The surface we are looking at belongs to a bacterial collagen-like protein. It is built mostly from strands, with aromatic and aliphatic side chains across the face and several lysines toward one end. A 93-residue minibinder covers it using its third and fourth helices and the loop between them.

Here is the target: MGPRGEPGPRGPKGPPGYPQNSVFASFLGQEIVMPESASLPLKIDIPDTTQNISLSNNYSVILTPGYYAIYYYIFTVTKKHGFVKLTPILNGSEQTVYTSYGEAAKKKGIFVISRYFIMEMPSVSTLFFAWYSSAGACKMNMNLSIEKLWKQ

And here is the starting binder: SEKDERSEEIKAEIASLSEEAADEFEESPPEAAKVFRKAAKKVKQAGNDAEEMMRIFQELLKGINDAMEDPEEAFGPLSKIVNGFMAFVRLNH

This is the structural model for those sequences.
């Protein structure tokens, strides 16, 4: 395959007032009871209507090739002292560099884990998030936002 | 601007929910109520800066964990407040 060429000319502009083409989706969970080890369950909050970001089997996101900004925010409480972690799994591979940790320094303590990162999907890809707690079962609210980035 | 107006609306809602939580914990324990009132005051004074708002939220969480023997009792009130902070950050990041 040759070197990447210049972007082609834009097609005709759509009618006035047509919404901007945005590729993003968000996922929401409220008062989820999480066991010590499980995939993070996801429910669609704002769906992507461009067929680039979709949900499969209630925990896996299917992404078309490209670069994506990924943001999540987990508000949680544990039964015990310990730690929790959330690891993105891309195409079955742990993305350890993007693991987020939280410390439950006090039993029944409330805390947040949040992270923003950019990840490349080299092909149609499957992404899910592996949750682990050494601090017992967790009650959590979660928010996950995914946006496809465009290079010009 | 519409974004600024929406940001002020979200901050007002967070502050109102924080004051409601403060009232709920007025004497059980009063230290938690103080933490919620401090958060409400700081949110009212904050600019439309996502980083500042996240700092206020982190201070709120730490304060509740420190003030309460059983912080899980604040999960419900905090969950409503967290939705507000998330909406603000989403709008202003």
């Amino acid at each position: 395959m040759g070197p990447r060429g210049e972007p082609g000319p834009r097609g005709p502009k759509g009618p006035p007032g047509y919404p901007q083409n945005s590729v993003f989706a968000s996922f929401l969970g409220q008062e989820i009871v999480m066991p010590e080890s499980a995939s993070l369950p996801l429910k669609i909050d704002i769906p992507d209507t461009t067929q680039n970001i979709s949900l499969s089997n209630n925990y896996s996101v299917i992404l078309t090739p490209g670069y994506y900004a990924i943001y999540y925010y987990i508000f949680t409480v544990t039964k015990k002292h310990g730690f929790v972690k959330l690891t993105p799994i891309l195409n079955g591979s742990e993305q350890t560099v993007y693991t987020s940790y939280g410390e439950a320094a006090k039993k029944k303590g409330i805390f947040v884990i949040s992270r923003y990162f950019i990840m490349e999907m080299p092909s149609v890809s499957t992404l899910f998030f592996a949750w682990y707690s050494s601090a017992g079962a967790c009650k959590m609210n979660m928010n996950l936002s995914i946006e496809k980035l465009w290079k010009q | 601007s519409e974004k600024d107006e929406r940001s002020e609306e979200i901050k007002a809602e967070i502050a109102s929910l924080s004051e409601e939580a403060a009232d709920e914990f007025e004497e059980s324990p009063p230290e938690a109520a103080k933490v919620f009132r401090k958060a409400a005051k700081k949110v009212k004074q904050a600019g439309n800066d996502a980083e500042e708002m996240m700092r206020i939220f982190q201070e709120l969480l730490k304060g509740i964990n420190d003030a309460m023997e059983d912080p899980e009792e604040a999960f419900g009130p905090l969950s409503k407040i967290v939705n507000g902070f998330m909406a603000f950050v989403r709008l202003n990041h």

Every structure and binding effect we discuss is computed, not measured. Each variant is built on the best design so far, which we call the parent, and compared with it.

## Variant 1: M54Q and L61G

We put M54Q and L61G on the binder, and predicted binding goes down against the parent. In helix 3, Gln54 gains a contact with target Tyr73, but Gly61 gives up the leucine's packing against target Phe111, and the binder shifts. Glycine may also loosen the helix, though we cannot separate the two edits.

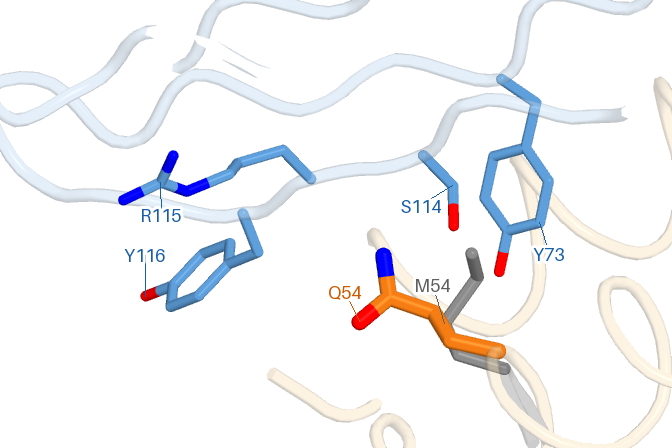
M54Q near target Tyr73 and Tyr116, with the old binder overlaid on the new pose, the old side chain gray, the new one orange and target residues blue. Only one of the repeated predictions is pictured each time, with dashes for its possible hydrogen bonds; the text goes by what most predictions agree on, which may be fewer bonds.

## Variant 2: M86Q

In the M86Q variant, the modelled interaction is essentially preserved. Glutamine in helix 4 lies against target Tyr73 as methionine did, suggesting that this spot tolerates a polar tip. We keep the starting design.

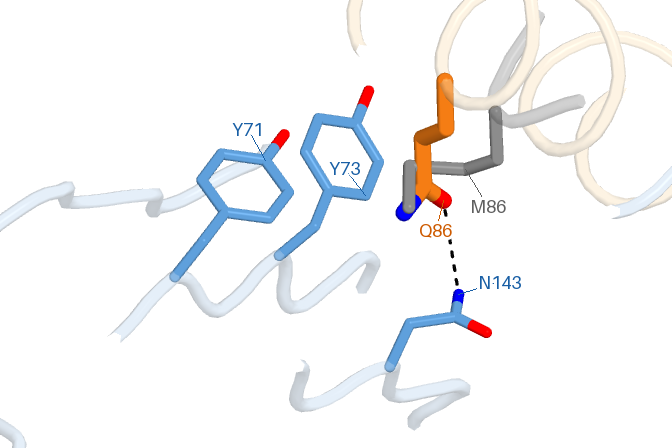
M86Q beside target Tyr71, Tyr73 and Asn143.

## Variant 3: E69A

The E69A edit seems to help predicted binding. This loop residue only grazes target Lys106, whether glutamate or alanine, so the contacts don't explain the gain. We carry E69A forward.

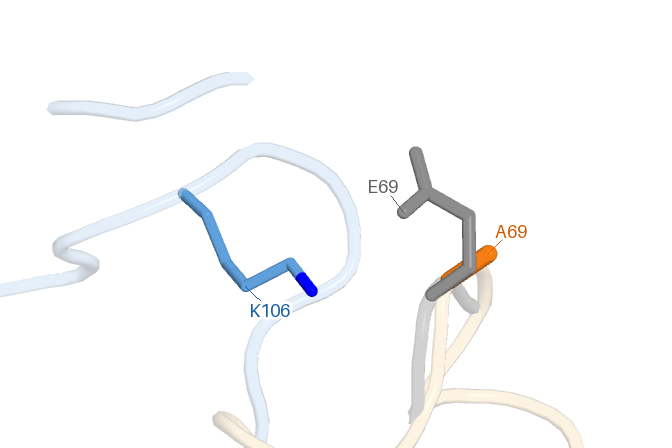
E69A beside target Lys106.

## Variant 4: N65D and A74V

The computed effect of N65D with A74V is strongly detrimental. Binder Asn65, in helix 3, hydrogen-bonds to target Lys106 and the backbone of target Ile110. Aspartate trades these bonds for a salt bridge to Lys106, while binder Asp70 loses its bridge to target Lys108. Binder position 74 hardly meets the target either way, but valine suits helices less well than alanine and may share the blame.

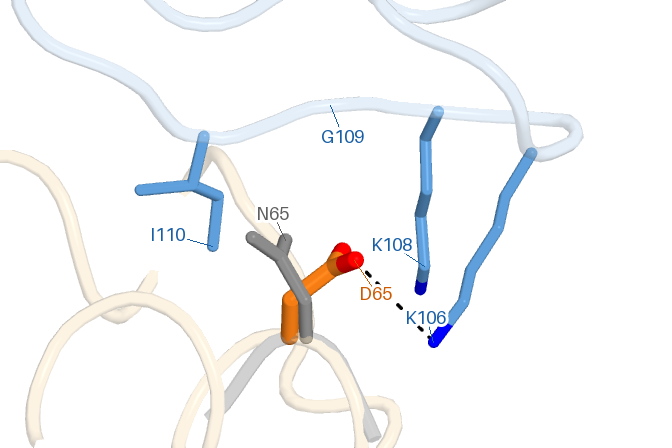
N65D with target Lys106, Lys108 and Ile110.

## Variant 5: L61Y and F75Q

Under L61Y and F75Q, predicted binding is severely impaired. Both chains have a Phe75, and the binder's, in helix 4, nestles against target Phe75, Thr76, Val77, Lys139, Met140 and Asn141. Glutamine hydrogen-bonds to the Lys139 backbone but covers less of this patch. Binder Tyr61 spreads across target Ile110 to Val112, and the pose moves. Lost aromatic packing is a plausible cause, although the bulkier tyrosine could contribute.

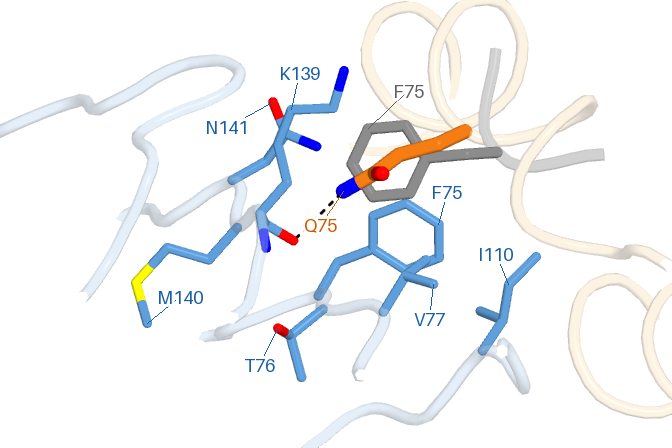
F75Q among target Phe75, Val77, Lys139 and Asn141.

## Variant 6: N65G and E72M

With N65G and E72M installed, we expect a far inferior binder. Gly65 loses the hydrogen bond to target Ile110. In helix 4, Met72 still rests on target Val77 but cannot replace glutamate's salt bridge to target Lys139. The bridge from binder Asp70 to target Lys108 also goes, so weaker charge pairing may be part of the cost.

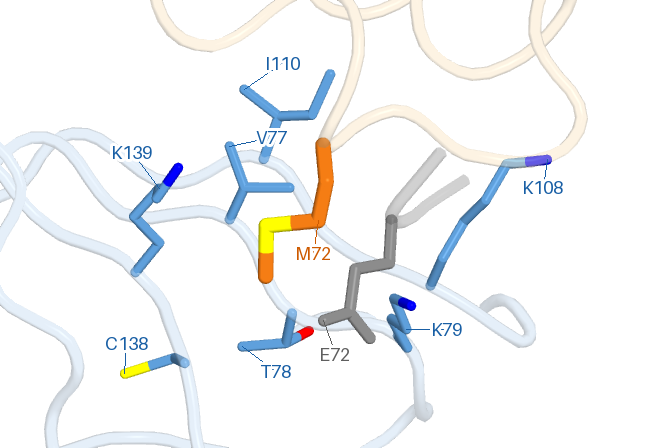
E72M near target Val77, Lys79, Cys138 and Lys139.

## Variant 7: E72Q

Now E72Q alone on the binder: predicted binding is down against the parent. Glutamine keeps the contact with target Val77 but loses the salt bridge to target Lys139 and a backbone hydrogen bond with target Lys108. Because the two side chains are so close in size, we can infer that the negative charge matters.

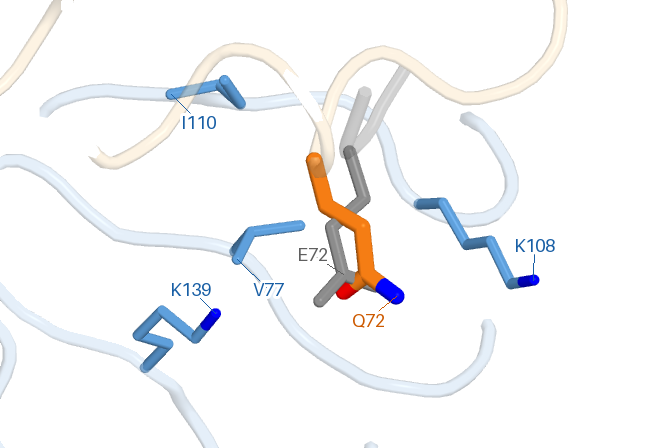
E72Q with target Val77, Lys108 and Lys139.

## Variant 8: P71E and F75M

In the variant with P71E and F75M, the modelled interaction is greatly weakened. Binder Pro71, at the start of helix 4, sits against target Lys106, Lys108 and Ile110, and glutamate makes polar bonds to them instead. Met75 no longer reaches target Phe75 or Thr76, and the binder repositions. The new bonds apparently cannot make up for losing the proline, the aromatic ring, or both.

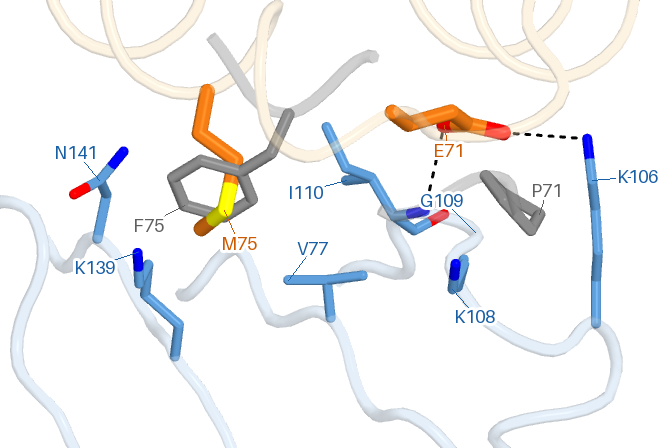
F75M and P71E with target Val77, Lys106, Lys108, Ile110 and Lys139.

## Variant 9: E72D and M86I

Together, E72D and M86I seem to hurt predicted binding badly. Asp72 keeps the charge and the backbone bond to target Lys108, yet loses touch with target Val77 and Lys139. Ile86 still leans on target Tyr73. This suggests that aspartate is too short, though isoleucine may carry its own cost.

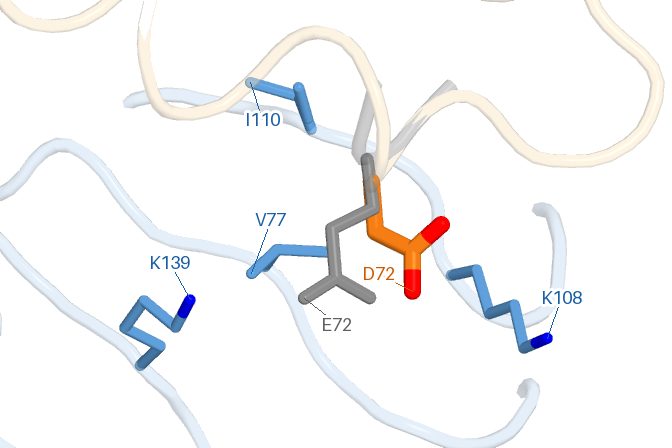
E72D near target Val77, Lys108 and Lys139.

## Variant 10: P29N and S79A

The effect of P29N with S79A on computed binding is favorable. Binder position 29, in a loop, makes no lasting target contact before or after. Ser79 rested against target Phe75, whereas Ala79 only brushes it and target Asn141. The contacts offer no explanation, though alanine may steady helix 4. Both edits join the parent.

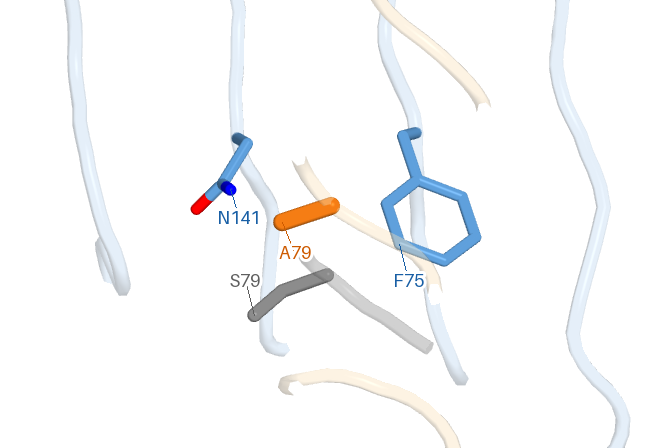
S79A beside target Phe75 and Asn141.

## Variant 11: A69L and L78F

Binding under A69L and L78F is predicted to be greatly impaired. In the parent, Ala69 skims target Lys106, and Leu78 in helix 4 fits against target Phe75 and Ile110. Phenylalanine might crowd that space, but this variant cannot be placed reliably on the target, so that remains a guess.

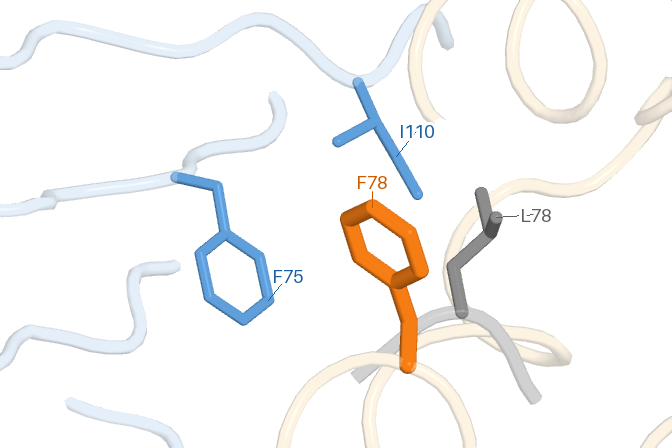
L78F with target Phe75 and Ile110.

## Variant 12: N65T

With N65T installed, we expect a roughly equivalent binder. The asparagine's bonds to target Lys106 and Ile110 give way to a backbone hydrogen bond with target Lys107. The pose adjusts, bringing binder Met86 against target Val112. The original bonds therefore look replaceable, but the parent keeps Asn65.

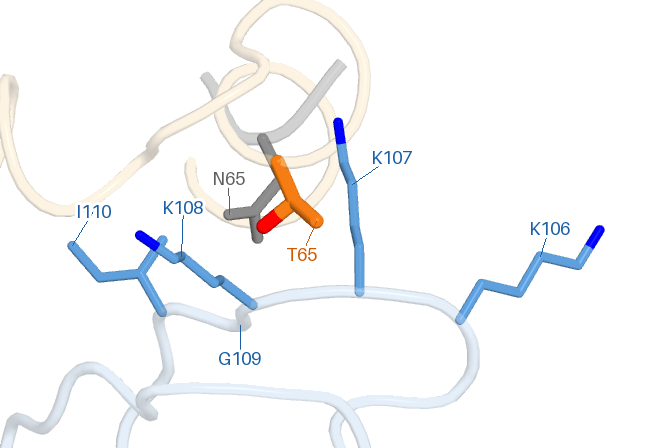
N65T alongside target Lys106 through Ile110.

## Variant 13: N83H and R90L

Put N83H and R90L on the binder, and predicted binding goes up. Both lie farther along helix 4. His83 keeps the asparagine's hydrogen bond to target Tyr73 and adds packing against it. Leu90 gives up arginine's hydrogen bond to target Ser145, stays on target Tyr71 and reaches target Tyr116, which binder His93 now touches too. Fuller coverage of these tyrosines probably explains the gain, and we carry the pair forward.

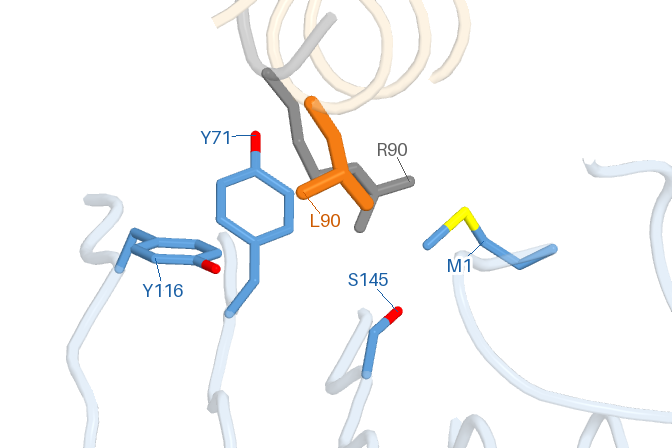
R90L near target Tyr71, Tyr116 and Ser145.

## Variant 14: N65S and H83S

In the variant with N65S and H83S, the computed interaction is weakened. Ser65 keeps the hydrogen bond to target Ile110 but not the one to target Lys106. Ser83 loses both the bond and the packing with target Tyr73, and helix 3 shifts its contacts away from target Phe111 and Val112. Either smaller side chain could be responsible.

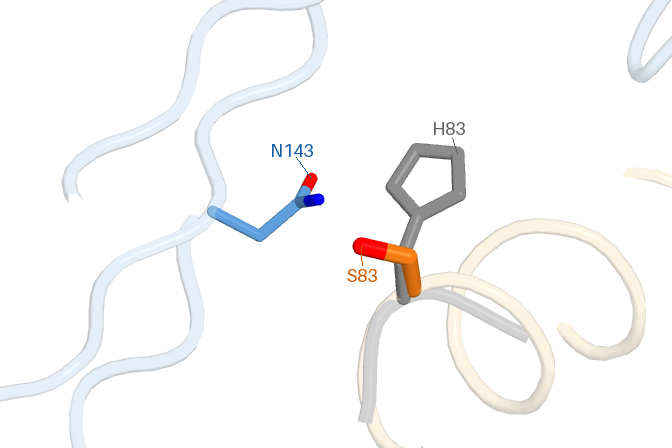
H83S near target Asn143, with the old binder overlaid on the new pose.

## Variant 15: E2D and L61K

The E2D and L61K edits seem to hurt modelled binding a great deal. Binder position 2, in helix 1, has no persistent target contact in either form. Leu61 covered target Phe111 and Val112, while lysine meets target Ile110 in an altered pose, and bonds to target Lys106 and Lys108 disappear. A charge facing that hydrophobic patch is the likelier culprit.

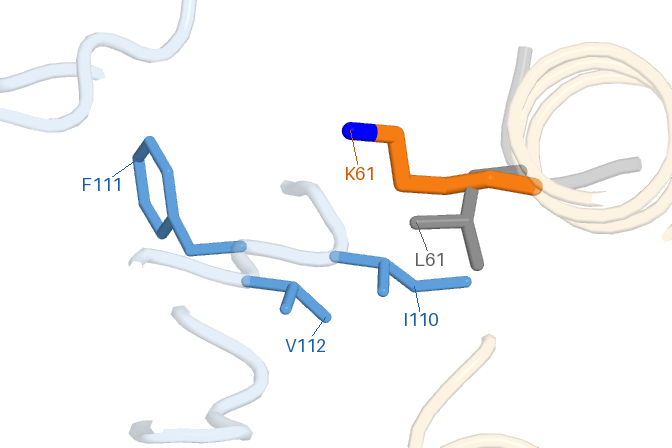
L61K with target Ile110, Phe111 and Val112.

## Variant 16: F75D

The predicted effect of F75D on binding is severely detrimental. The parent's ring spans a broad patch around target Phe75, Val77 and Met140, and with aspartate no dependable pose emerges. A small, charged side chain presumably leaves that surface uncovered and is costly to bury.

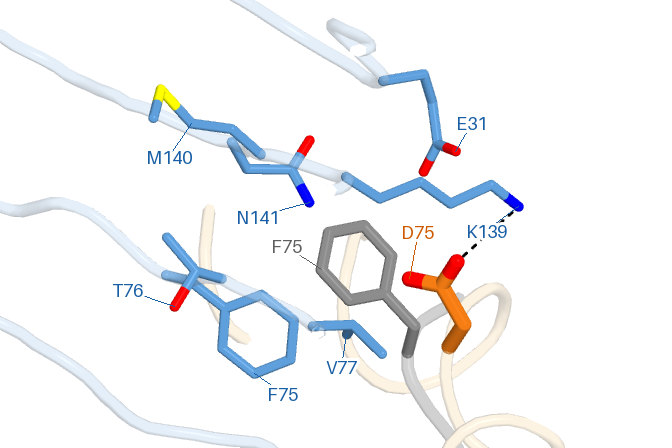
F75D among target Glu31, Phe75, Val77 and Met140.

## What this surface asks of a binder

The best design is variant 13, which carries P29N, E69A, S79A, N83H and R90L and is predicted to bind far better than the starting design.

Here is its sequence: SEKDERSEEIKAEIASLSEEAADEFEESNPEAAKVFRKAAKKVKQAGNDAEEMMRIFQELLKGINDAMADPEEAFGPLAKIVHGFMAFVLLNH

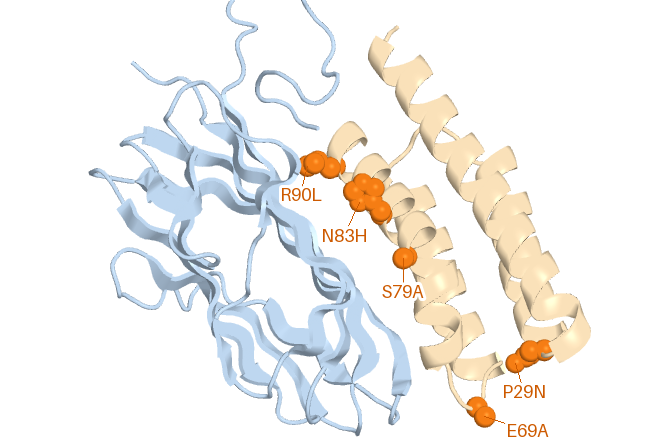
The whole final complex, with the target pale blue, the binder pale orange and the side chains that differ from the start as orange spheres.

The predictions favor a hydrophobic center, with binder Phe75 spread around target Phe75 and Val77, supported by binder Leu78 and Val82. Helix 3 adds Phe57 and Leu61 over target Phe111 and Val112. Toward the lysines, binder position 72 does best as glutamate, apparently for both charge and reach, while binder Asp70 pairs with target Lys108. Over the target's tyrosines, the favored combination is histidine at binder position 83 and leucine at 90.

Alanine is preferred at binder position 69, as is Ala79 together with Asn29, and there is room for threonine at 65 or glutamine at 86. The predictions argue against aspartate at 75 and against neutralizing Glu72. Less certainly, because those edits came in pairs, they also discourage replacing Leu61 or Pro71, enlarging Leu78 or shrinking His83.